# Nanobody contacts with a STAS domain-containing protein

The target was a STAS domain-containing protein from Amycolatopsis.

Target sequence: MSRPTKGTAVVKANGEVDLGTAPRLWDMLSQRLHGSGTTVIVNLSELEFFGATGVRVLERAQLLAEDRHTLLFVFPGECRSARRMLDLCDREALHVL

Starting nanobody, numbered sequentially along its chain: QVQLQESGGGLVQPGGSLRLSCAASGFTLSNSNVYWVRQAPGEGREWVSVIMPPRDKKYYADSVKGRFTIARDNVKNTLYLLMDSLKSDDTAVYYCAAIIIPEDDNDISLHWGQGTQVTVSS

Co-folded model of the target and the binder:
């Protein structure tokens, strides 16, 4: 799931992120953001689908990251639904790679 | 091979200024997500500032907003951190970091420099 490096964690999501699965993504992200790291990278590149509920999870995670003084990066890669959703939101609120 | 080398650290009085440099080789900074992280003695690492392509959007941690400026010189392939109004709390080793995404790969790679010491003391 993640590659531990000097304060950096990678959360790689697989399958689909929709209304039913978004809570699982939140659980994964919140666990890493409550850790002692300085950087978390959410890797969405291998997802089959990423919907609007996923964006809400990322926005919530960004608020938590700010509270924890952690830098949260979002990597959509070649996942077109993730790229589309992130283009439709205010990208300045998220650090999209 | 990818390398990042920081320089420009030193001892400065409170209220002073420093410019840190991060010379990159083995990749092009203009197409990369690059950022500064710092680590104070006995503390964990804290991100400081990020510059992200393609629009070179700049982000700053709340603790440094209005005092620090991140900049990129594409001709010199060098990342800078301009630090003004320095405070004792800014004392730390400052690291340059890059997130590189290979053109035909869904993986990412992270690269770190060795760090440069900044000490703010009267």
């Amino acid at each position: 799931m993640s590659r531990p490096t000097k304060g950096t964690a990678v959360v790689k999501a697989n399958g689909e992120v929709d209304l039913g699965t978004a809570p699982r993504l939140w659980d994964m992200l919140s666990q890493r953001l409550h850790g002692s790291g300085t950087t978390v990278i959410v890797n969405l590149s291998e997802l089959e689908f990423f919907g609007a509920t996923g964006v809400r999870v990322l926005e919530r995670a960004q608020l938590l990251a700010e509270d924890r003084h952690t830098l949260l990066f979002v990597f959509p890669g070649e996942c077109r639904s993730a790229r589309r959703m992130l283009d439709l939101c205010d990208r300045e609120a998220l650090h999209v790679l | 091979q990818v390398q990042l080398q920081e320089s420009g650290g030193g001892l400065v009085q409170p209220g002073g200024s420093l410019r840190l440099s991060c010379a990159a080789s083995g990749f092009t900074l203009s197409n990369s997500n690059v950022y500064w992280v710092r680590q104070a003695p006995g503390e964990g690492r804290e991100w400081v500032s990020v510059i992200m392509p393609p629009r070179d959007k700049k982000y700053y941690a709340d603790s440094v907003k209005g005092r620090f400026t991140i900049a990129r010189d594409n001709v010199k392939n060098t990342l800078y951190l301009l630090m003004d109004s320095l405070k004792s709390d800014d004392t730390a080793v400052y690291y340059c970091a890059a997130i590189i995404i290979p053109e035909d790969d869904n993986d990412i790679s992270l690269h770190w420099g060795q760090g440069t010491q900044v000490t703010v003391s009267s």

All structures and binding outcomes here were computed predictions, not measurements.

## The CDR2 and CDR3 edges

Step 1, K57R with D105H, was predicted to improve binding and became the parent sequence. K57 had formed a salt bridge with target E92, whereas R57 hydrogen-bonded to the backbone of target V96. D105 had lacked a steady partner, but H105 lay against target E78. Removing a negative charge near that glutamate may have helped, although neither replacement was tested alone.

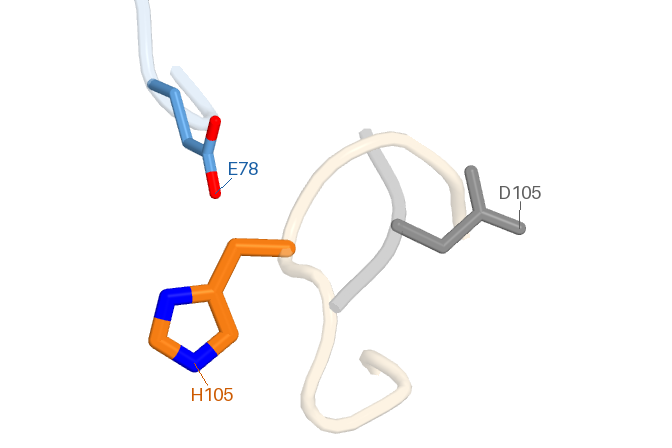
D105H beside target E78, with the old side chain in gray laid onto the new pose, the new one in orange and the target in blue. Throughout, dashed lines are the polar contacts of just the one model drawn; only those that persist from model to model count as bonds in the text.

## The hydrophobic strands

In step 2, V34L and I108V scored level with the parent sequence and were not kept. Binder position 34 had no steady target contact with either side chain. V108 still reached target I41 and F75, suggesting that this patch could accept a slightly smaller branched residue.

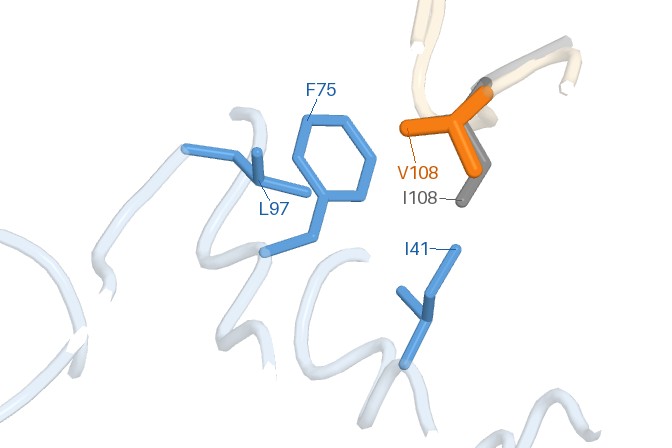
I108V with target I41, F75 and L97.

Step 3 paired I108V with D56G, a combination that was expected to hurt and was dropped. This time V108 kept target F75 but lost I41. Binder position 56 had no steady contact before or after, yet neighboring R57 switched from target V96 to E92. Since I108V had been tolerated before, glycine may have loosened CDR2.

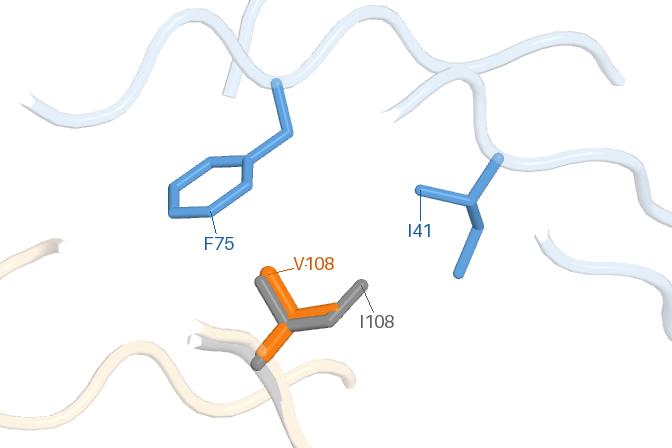
I108V with target I41 and F75.

N33M, V50F and N106H, in step 4, left predicted binding about the same, so the parent sequence stayed. M33 added target F73 to its L97 contact, and F50 reached target H95 as well as L71 and F73. Binder position 106 went from grazing target E78 to grazing S45. The wider coverage brought no net gain.

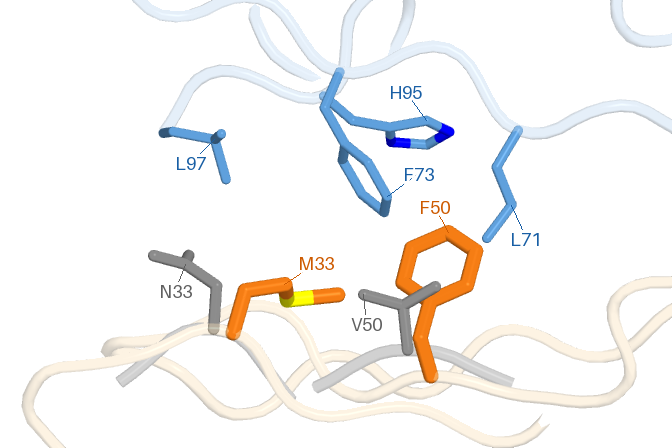
V50F and N33M among target L71, F73, H95 and L97.

Step 5, Y59F with L110F, scored below the parent sequence and was discarded. F59 still met target H95, while F110 added target V10 to T8 and I41. These contacts did not explain the decline, though the missing hydroxyl or the bulkier ring could have carried a cost.

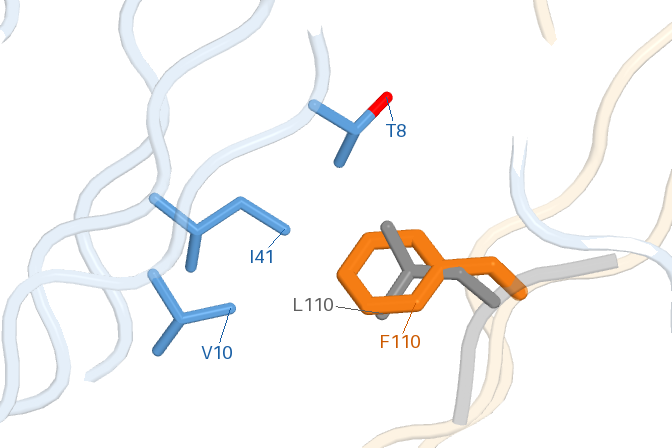
L110F against target T8, V10 and I41.

## CDR3 and the polar rim

Step 6 combined N106R, I108V and L110V and was predicted to boost binding, so all three were carried forward. N106 had only brushed target E78. R106 formed a salt bridge with target E46 and backbone hydrogen bonds to N43 and S45. V108 retained target I41 and F75, while V110 kept T8 and gave up I41. A long, positive side chain anchoring the loop at a glutamate was a plausible explanation, but its effect was not isolated.

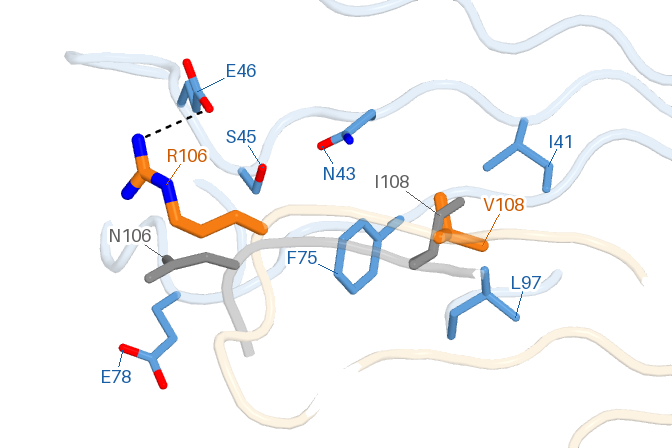
I108V and N106R with target I41, N43, S45, E46 and F75.

M52V, R106Y and V108I, in step 7, scored far below the parent sequence and were rejected. The shorter V52 lost target F73 and H95, keeping only L97. Y106 gave up the arginine's salt bridge and hydrogen bonds and merely skimmed target K12 and E46. I108 added target N43, but probably could not offset losses in two loops.

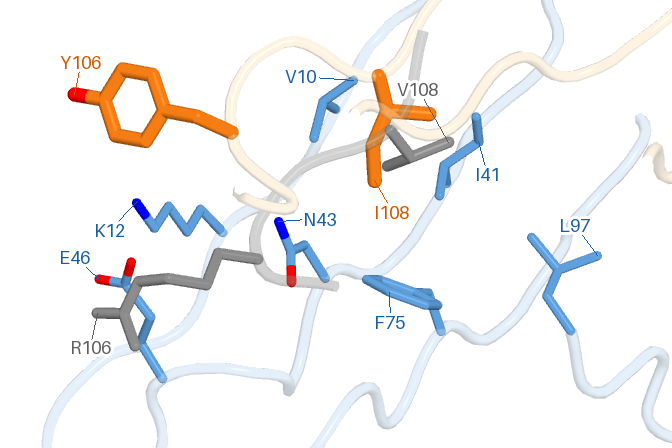
V108I and R106Y near target K12, I41, N43, E46 and F75.

Step 8 introduced H105L and D107Y, which were predicted to impair binding and were not retained. Binder position 105 moved from target E78 to G77. D107 had formed a salt bridge with target K12, which uncharged tyrosine could not replace. Binder R106 also lost its salt bridge and hydrogen bonds, suggesting that these neighboring polar contacts supported one another.

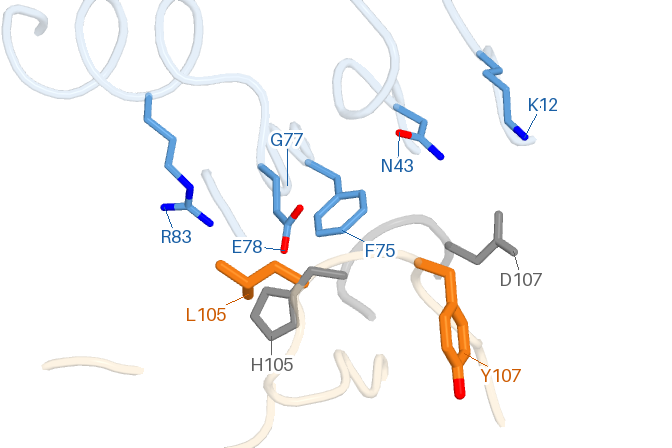
H105L and D107Y with target K12, F75, G77 and E78.

In step 9, R57N with D107S was inferior by the score, and the parent sequence stood. N57 lost the arginine's faint contact with target E92. S107 exchanged the salt bridge to target K12 for glancing contacts with N43 and F75. Both large and small neutral residues at 107 had now accompanied a decline, pointing to a role for the charge.

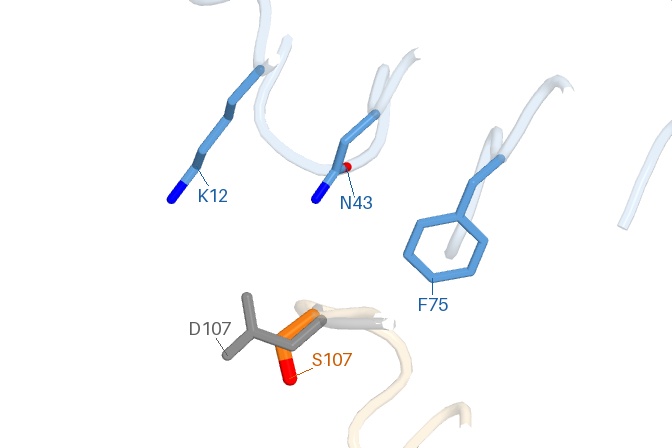
D107S near target K12, N43 and F75.

## The central patch and its border

Step 10, V50N with Y59V, was predicted to diminish binding and was set aside. Polar N50 kept target L71 but lost F73, and V59 no longer reached target H95. The likely cost was poorer coverage of a surface suited to nonpolar and aromatic partners.

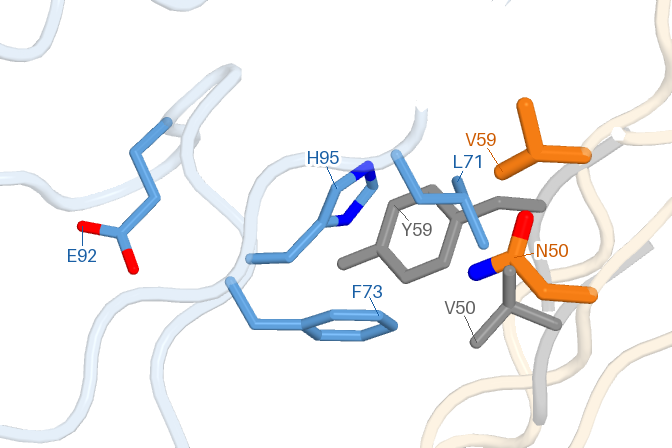
V50N and Y59V with target L71, F73, E92 and H95.

Step 11 brought N33F, Y59Q, H105M and V108H, which were expected to hurt greatly and were dropped. F33 added target V96, Q59 gained a hydrogen bond to target H95, and M105 met target R83 instead of E78. H108 remained against target I41 and F75, placing a polar ring on a hydrophobic patch, while binder M52 lost target F73 and L97. Either change might have outweighed the additions, but the four replacements could not be separated.

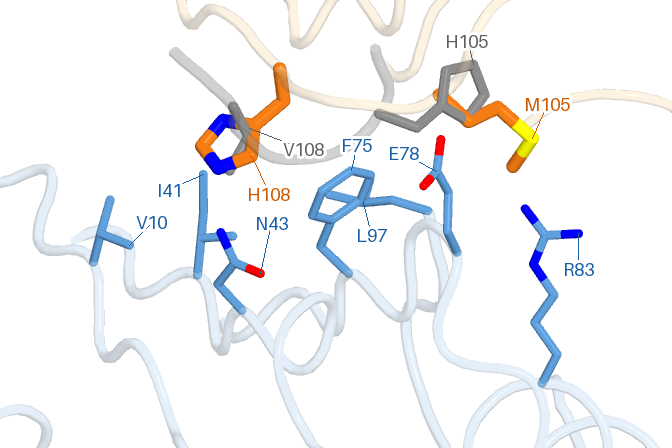
V108H and H105M with target I41, F75, E78 and R83.

R57H and I99V, in step 12, scored below the parent sequence and were not kept. H57 grazed target E92 as arginine had, and V99 still touched target F73 and L97. Binder M52 lost target L97, but the contacts offered no clear explanation. The smaller valine may have filled the center less snugly.

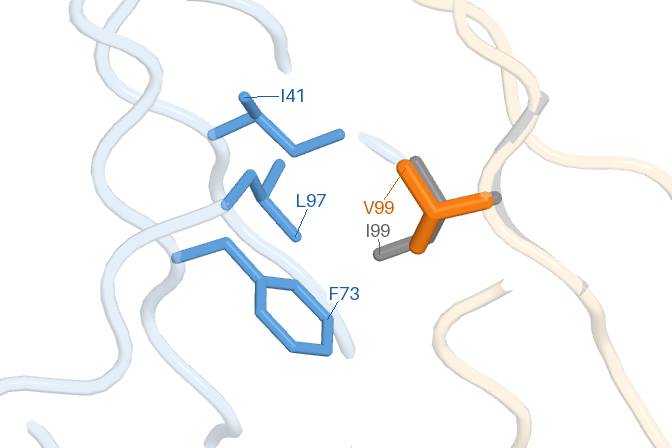
I99V against target I41, F73 and L97.

## The peripheral loops

Step 13 combined S32H, N33A, P54K and K58R, was superior by the score, and supplied the new parent sequence. Binder positions 32 and 58 had no steady contacts before or after. N33 had rested on target L97, whereas A33 only brushed it and F73. Unlike proline, K54 engaged the target, forming a salt bridge with D87. Binder R55 and R57 also paired with target D90, and binder Y59 hydrogen-bonded to the backbone of target E92. The benefit plausibly came from a positive CDR2 settling against this acidic region.

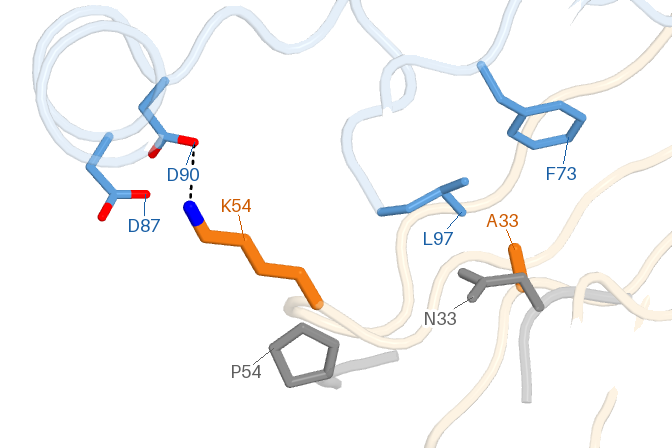
N33A and P54K with target F73, D87, D90 and L97.

In step 14, P102S and E103P were predicted to improve binding and were both adopted. Neither position held a steady target contact before or after. Elsewhere, the salt bridge from binder D107 to target K12 reappeared, and binder R45 lost target K6. Moving the proline may have favored a useful CDR3 shape, an indirect effect that the contacts could not establish.

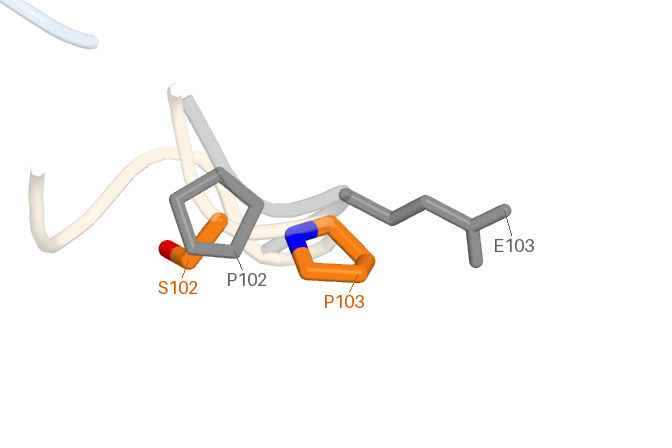
P102S and E103P, with no target residue close enough to be drawn.

Step 15, comprising P53V, R55G, H105Y and S109A, scored about even and left the parent sequence in place. Binder positions 53 and 109 remained without steady partners. G55 lost the salt bridge to target D90, while Y105 rested on target E78, which histidine had only skimmed. Either these effects cancelled or neither mattered much.

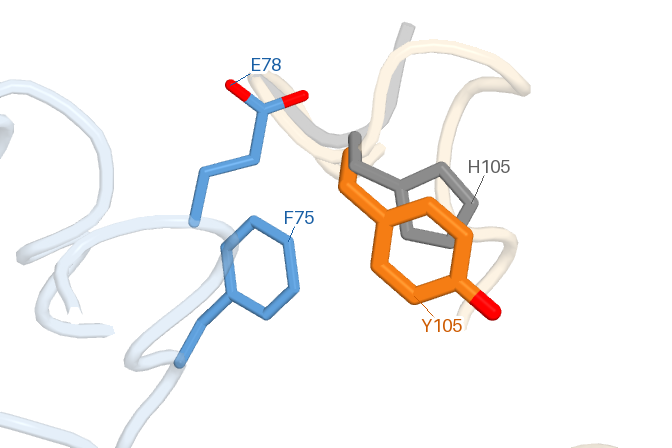
H105Y near target F75 and E78.

## CDR3 around target F75

V108R with H111L, in step 16, was predicted to impair binding severely and was rejected. V108 had nestled among target V10, I41 and F75, but R108 kept only F75. L111 lost a faint contact with target S2. The pose shifted, and binder M52, Y59 and I101 also lost contacts. A long, charged side chain on a hydrophobic patch was the likelier cause.

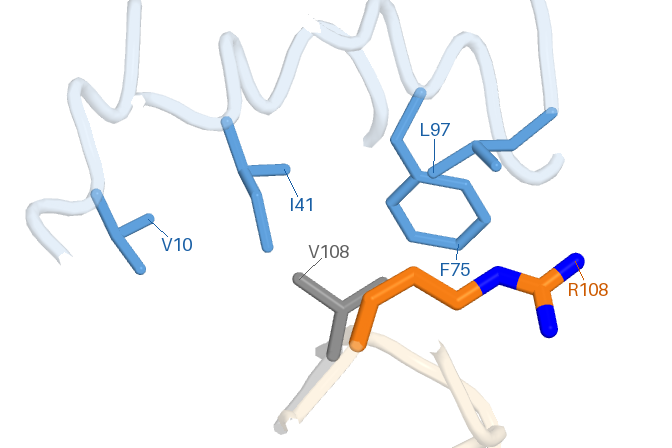
V108R with target V10, I41, F75 and L97.

Step 17, I101V with H105G, made little difference to predicted binding and was not carried forward. V101 preserved the contact with target F75, and G105 grazed the same target residues as histidine. By this stage, a side chain at binder position 105 seemed dispensable.

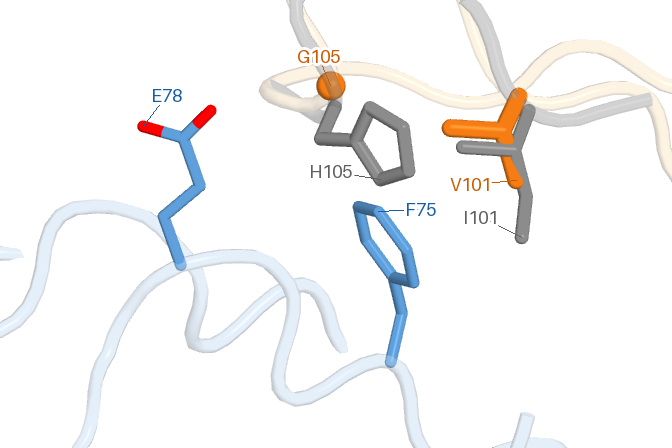
H105G and I101V near target F75 and E78.

## The whole interface

The best design came from step 14 and scored far above the starting nanobody, with a confidently predicted interface. It carried S32H, N33A, P54K, K57R, K58R, P102S, E103P, D105H, N106R, I108V and L110V.

Final sequence: QVQLQESGGGLVQPGGSLRLSCAASGFTLSNHAVYWVRQAPGEGREWVSVIMPKRDRRYYADSVKGRFTIARDNVKNTLYLLMDSLKSDDTAVYYCAAIIISPDHRDVSVHWGQGTQVTVSS

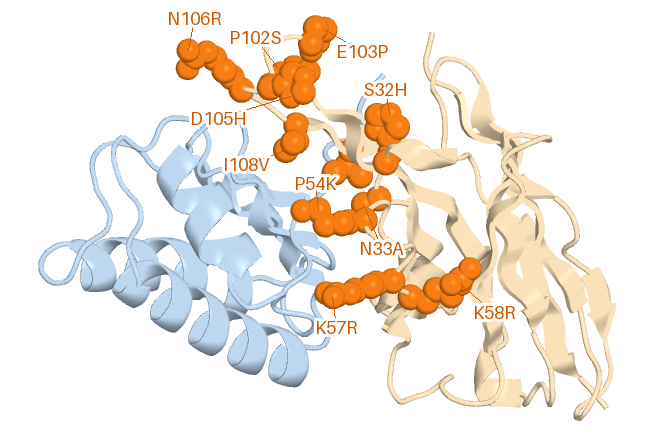
The final complex, with the target in pale blue, the binder in pale orange and side chains that differ from the start as orange spheres.

The predictions favored a hydrophobic center. Binder Y35, W47, V50, M52 and I99 covered the patch around target L71, F73 and L97, while Y59 lay against target H95. Valine or isoleucine suited binder positions 101 and 108 beside target F75, and V110 met target T8.

Around that center, they favored complementary charges: binder K54 facing target D87, R57 facing target D90, R106 facing target E46, and D107 facing target K12. Backbone hydrogen bonds at R106 and a proline at 103 accompanied the preferred CDR3, whereas binder positions 55 and 105 appeared more forgiving.

Although replacements were always tested in groups, the predictions argued against polar or charged residues at binder positions 50 and 108, shorter side chains at 52, 59 and 99, and loss of charge at 106 or 107. Extra aromatic bulk at 33, 50 or 110 added contacts, but no design carrying it was predicted to bind better.